Interviewer: The target is an acyl carrier protein from Cytophagales.

Target sequence: MYVSTTTSPAHSRPSIEQQVFRIISKRKAIRASRVRKTASLARDLRFDTVDVVDIILELERNFSIVIPDEVPLYTVGDFVRYVRDHAAAA

Starting nanobody sequence: QVQLQESGGGLVQPGGSLRLSCAASGFTFSNYGFSWVRQAPGEGREWVSSIDPDGSETYYADSVKGRFTIARDNVKNTLYLLMDSLKSDDTAVYYCARIGIDSRGVITLYWGQGTQVTVSS

In silico complex, binder last:
């Protein structure tokens, strides 16, 4: 009889930060180690306008949010903060 | 001040055609690329098509390739989406969008108000 003796963390899903990193890494096809909160989207990760639309819409879909006109986005951390602040508001 | 206003939506039968327009003002239109994005009832927003600032490159989602054509008129400051062979699955609100990345690398979004396209037999 196999019984798991490990007390797993209570979480069955990754944190918002981890989910945002995974989306960016997968959609932009870049190494996960390059996706960190301080990385600039345009300068460090080389996002173009198609990448921006693609990532924004994927985040909206995954978190049931809308990213409105006024939200300036510079780093990965700006995406994480926006999602964290608004995903629970649905 | 940036303004984007879509028009040209309506009710059309399957197999029909529509031309959507997005009138732009408050910025230098020819400096920016644009996208069309749509939202069906109960769905998230879906990317449809994009065009570079000079119109030299166009991009399409697989679901619309061969049926939709994105175009721009830099004299009239207007973006177009020519939709042919429409299907019921194309029913959605269609938005135009300007996506900007400034010299500091700051990304901003501007959305239009949307125009309804309904494909129904």

All structures and binding effects discussed here are computed predictions, not measurements.

What happens with the binder mutation I99L, in CDR3?

Designer: Predicted binding is reduced, so the starting design remains the running best. Ile99 rests against the target's Thr49, Val52 and Val53. Leucine loses Val53, and binder Ile101 also loses its contact with target Asp48. The two side chains are the same size, so where they branch probably matters.

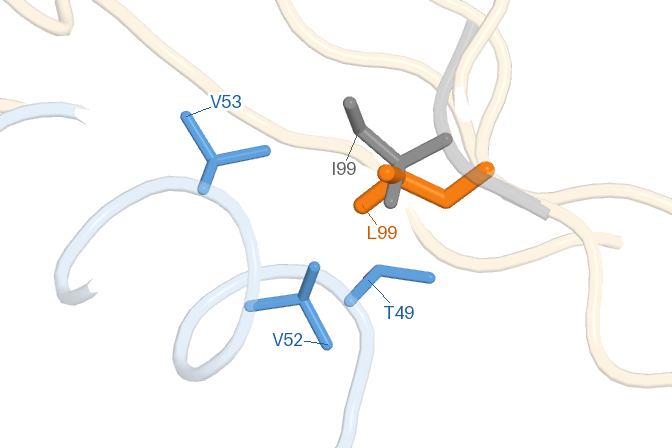
I99L beside target Thr49, Val52 and Val53, with the old side chain gray, the new one orange and target residues blue. Here and below, any dashes link polar atoms that lie close in one sampled model; only those that persist from model to model count as bonds in the text.

Interviewer: What about I101T, further along that loop?

Designer: Predicted binding is essentially unchanged, and the mutation is not kept. Ile101 lies against target Asp48, whereas the smaller threonine only grazes target Ala42. Binder Arg45 and Leu109 gain packing while Ile99 and Ile107 lose some, and these shifts may cancel.

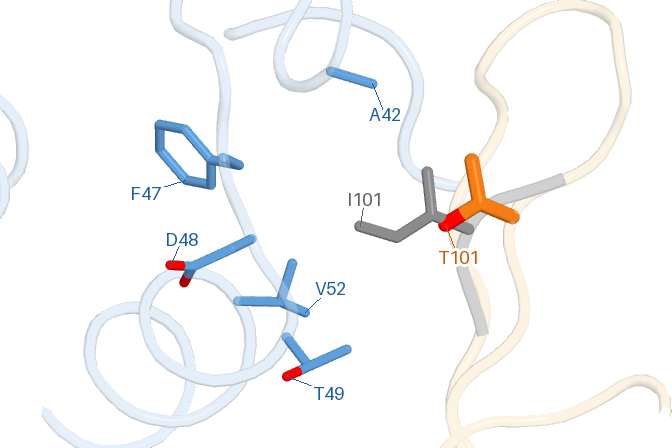
I101T with target Ala42, Phe47, Asp48, Thr49 and Val52.

Interviewer: How does T108R, also in CDR3, fare?

Designer: It improves predicted binding and joins the running best. Threonine hardly reaches target Pro72, but arginine packs against it. Its long aliphatic stem plausibly covers the proline ring better.

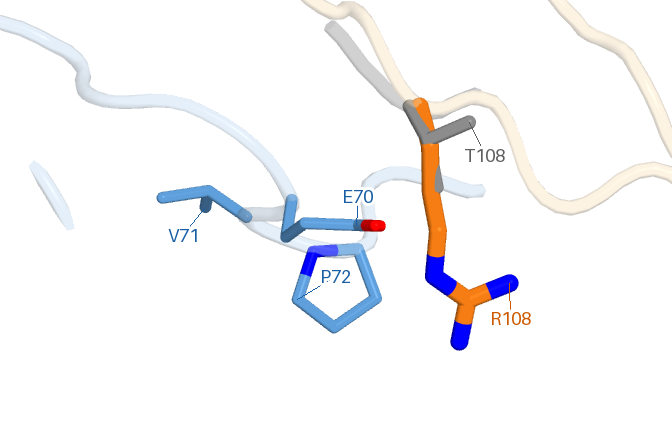
T108R near target Glu70, Val71 and Pro72.

Interviewer: And Y59F in CDR2, together with I107L in CDR3?

Designer: Predicted binding is greatly reduced, and neither is kept. Tyr59 normally contacts target Val50, while Ile107 nestles among target Leu41, Val52 and Leu73, pairing backbones with Leu73 through a hydrogen bond. The variant has no reliably modelled complex, and this trial cannot separate the mutations.

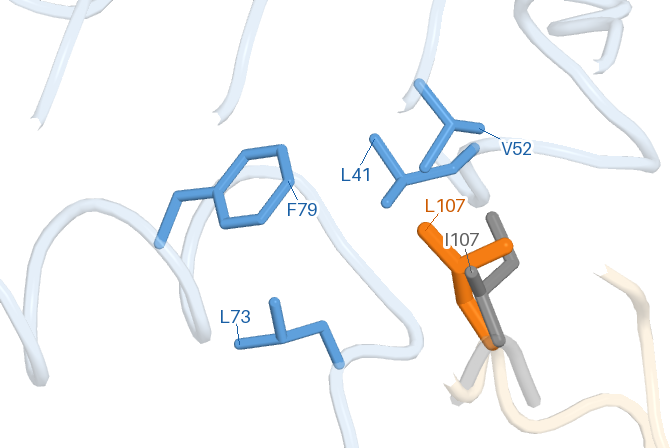
I107L among target Leu41, Val52, Leu73 and Phe79.

Interviewer: What does S50D/I101L do?

Designer: It sharply reduces predicted binding, so both are dropped. Beforehand, Ser50 in CDR2 just brushes target Val50, and Ile101 brushes target Ala42 and Phe47. Afterwards the binder's placement is uncertain. A charged aspartate beside valine could be costly, but the leucine might also be responsible.

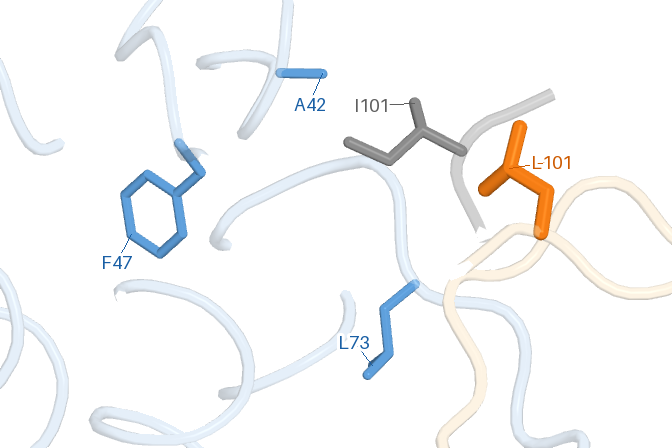
I101L laid onto the earlier design's pose, with target Ala42, Phe47 and Leu73.

Interviewer: What about I99L now that the binder carries Arg108?

Designer: This time predicted binding is greatly reduced, and Ile99 stays. Its packing against target Thr49, Val52 and Val53 gives way to a complex too uncertain to interpret. The contacts don't explain why the penalty is larger here.

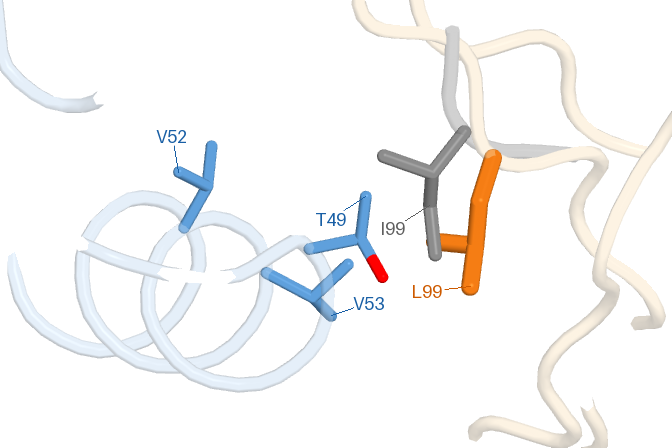
I99L with target Thr49, Val52 and Val53.

Interviewer: And I107L alone?

Designer: Predicted binding is again much reduced, so Ile107 stays. No dependable binding arrangement emerges, even with binder Tyr59 intact. I infer that the hydrophobic patch of target Leu41, Val52 and Leu73 prefers isoleucine's shape. Branching close to the backbone also favors an extended chain, which may help the pairing with Leu73.

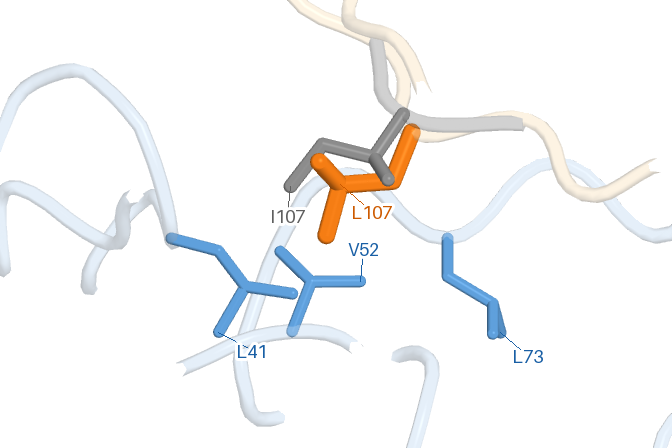
I107L beside target Leu41, Val52 and Leu73.

Interviewer: What comes of G105Y in CDR3?

Designer: It leaves predicted binding about the same and is not carried forward. Glycine skims target Ala42, Leu73 and Tyr74, while tyrosine settles against target Ala42 and Arg43. There seems to be room for a ring, but the added contact brings no clear benefit.

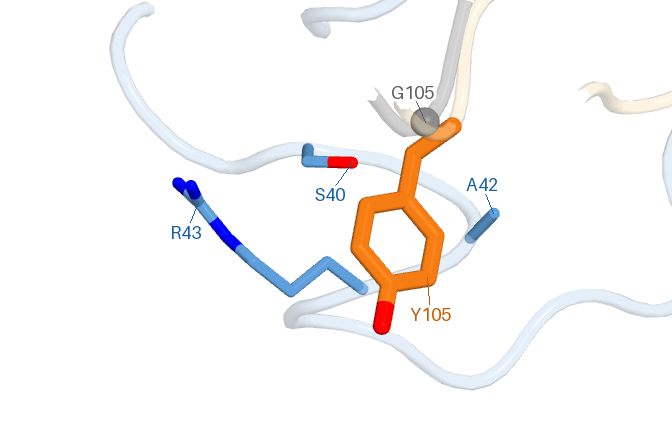
G105Y near target Ser40, Ala42 and Arg43.

Interviewer: How about Y59F/R108K?

Designer: The pair greatly reduces predicted binding and is discarded. Phe59 still meets target Val50 as tyrosine does, but Lys108 loses arginine's hold on target Pro72 and finds no stable partner. That suggests positive charge alone is insufficient, though Y59F may share the blame.

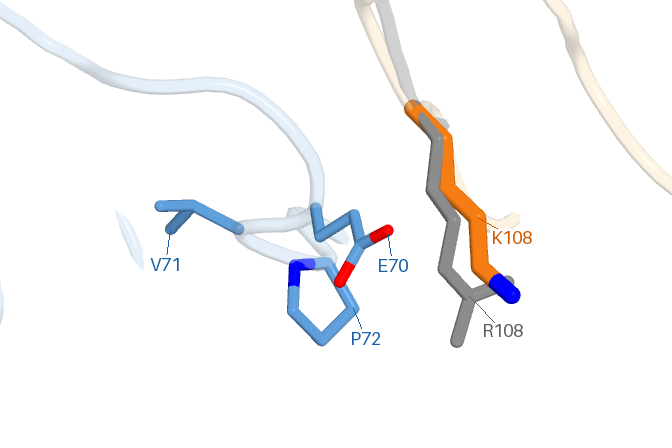
R108K with target Glu70, Val71 and Pro72.

Interviewer: What happens with G105Y/I107M?

Designer: Predicted binding is reduced, and the running best stands. Tyr105 lies against target Ala42, Arg43 and Tyr74. Met107 keeps the backbone bond to target Leu73 and the contact with Val52, but trades packing against Leu41 and Leu73 for Ala42 and Phe47. Binder Tyr110 also loses its hydrogen bond to target Glu70. Since G105Y alone is neutral, the flexible methionine is the likelier cause.

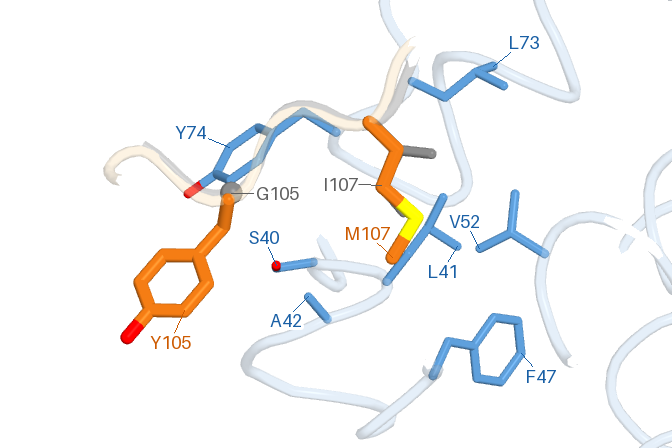
G105Y/I107M with target Ser40, Leu41, Ala42, Phe47, Val52, Leu73 and Tyr74.

Interviewer: And D52S/I99N?

Designer: Predicted binding is strongly reduced, so neither is retained. Binder Asp52, in CDR2, only grazes target Thr49, whereas Ile99 covers Thr49, Val52 and Val53 on a target helix. The variant cannot be placed with confidence. A polar amide probably suits those valines poorly, although its effect isn't isolated.

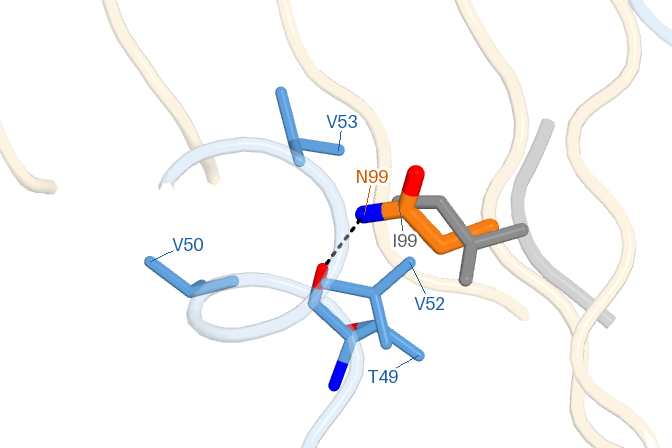
I99N beside target Thr49, Val50, Val52 and Val53.

Interviewer: What does I99M give?

Designer: A large reduction in predicted binding, so isoleucine remains. There is no trustworthy model of the new contacts. Methionine is hydrophobic, like leucine, so the target surface around Val52 and Val53 appears to need a particular shape as well as a nonpolar partner.

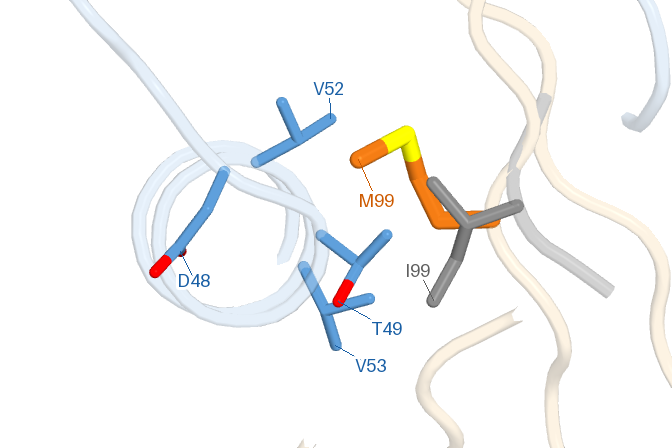
I99M with target Asp48, Thr49, Val52 and Val53.

Interviewer: How does Y110N, at the end of CDR3, turn out?

Designer: Predicted binding is improved, and the running best now carries T108R/Y110N. Tyrosine both leans on target Glu70 and hydrogen-bonds to it, while asparagine keeps the bond without the ring. In this design binder Arg108 also forms a salt bridge with Glu70, so the smaller residue may leave more room around that carboxylate.

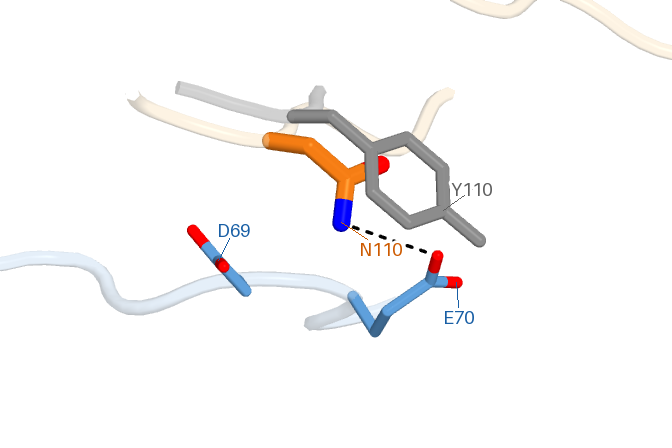
Y110N near target Asp69 and Glu70.

Interviewer: What about V106E/I107L, both in CDR3?

Designer: Together they greatly reduce predicted binding and are dropped. Glu106 keeps valine's contacts with target Pro72 and Tyr74, but puts a charge against those rings. Leu107 retains the backbone bond to target Leu73, though its side chain exchanges Leu73 for Phe47. Binder Arg104 loses its backbone hydrogen bond with target Arg43, and binder Arg108 loses its packing and salt bridge with target Glu70. I107L is already damaging alone, so the glutamate's share is unclear.

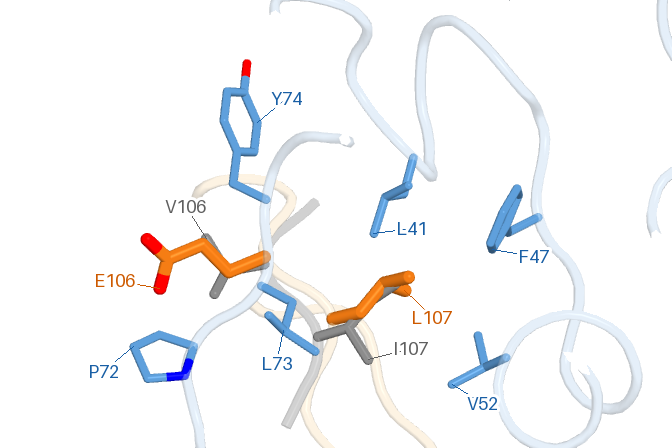
V106E/I107L with target Leu41, Phe47, Val52, Pro72, Leu73 and Tyr74.

Interviewer: And R108S?

Designer: With serine, predicted binding is reduced, so Arg108 stays. Arginine lies along target Glu70 and Pro72 and pairs with the glutamate's charge, while serine scarcely reaches target Val71. Like the original threonine, it seems too short for this position.

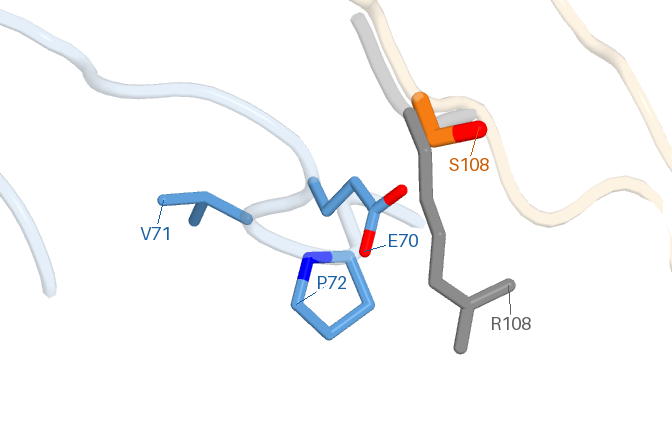
R108S beside target Glu70, Val71 and Pro72.

Interviewer: What does G33S/R104N do?

Designer: It improves predicted binding, and both mutations enter the running best. Gly33 in CDR1 has no lasting contact, but serine sits against target Thr49 and hydrogen-bonds to it. In CDR3, Asn104 gives up arginine's backbone bond with target Arg43 and only brushes target Tyr74. The serine contact is a plausible source of the gain, but neither mutation is tested alone.

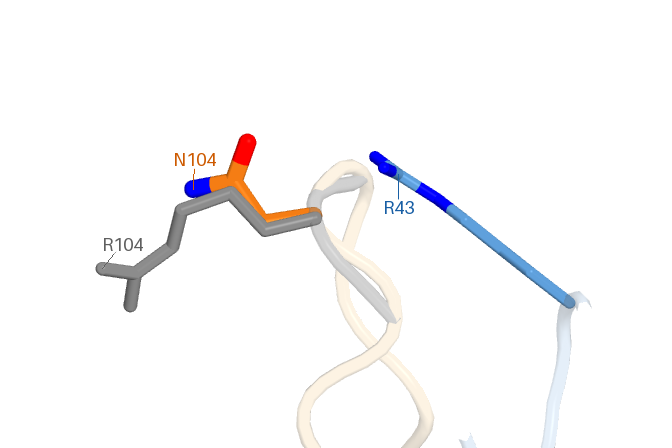
R104N with target Arg43.

Interviewer: Which design is best overall?

Designer: The one carrying G33S/R104N/T108R/Y110N. Its predicted binding is greatly improved over the start, and its interface is modelled with confidence.

Final sequence: QVQLQESGGGLVQPGGSLRLSCAASGFTFSNYSFSWVRQAPGEGREWVSSIDPDGSETYYADSVKGRFTIARDNVKNTLYLLMDSLKSDDTAVYYCARIGIDSNGVIRLNWGQGTQVTVSS

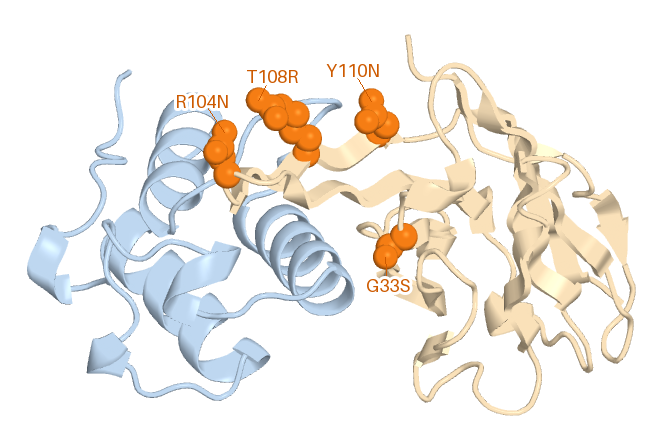
The whole final complex, with the target pale blue, the binder pale orange and side chains that differ from the start as orange spheres.

Interviewer: What does this target want from a binder?

Designer: The predictions favor isoleucine at binder positions 99 and 107. The first covers target Thr49 and Val53, and the second fits against Leu41, Val52 and Leu73 while bonding to the Leu73 backbone. Around them, binder Val37, Trp47, Tyr59, Leu109 and Trp111 cover the target's hydrophobic helix face, and binder Val106 meets target Pro72 and Tyr74.

They also favor polar partners for the target's acidic residues. Target Glu70 takes salt bridges from binder Arg98 and Arg108, the latter long enough to cover Pro72 too, and a hydrogen bond from the compact Asn110. Binder Arg45 pairs with target Glu60. Serine at binder position 33, bonding to target Thr49, is favored in company with Asn104.

The changes to avoid are replacing either key isoleucine, even with a similar hydrophobic residue, and shortening Arg108. Acidic residues at binder positions 50 and 106 are suspect, though seen only alongside other mutations, and extra bulk at 105 brings no predicted gain.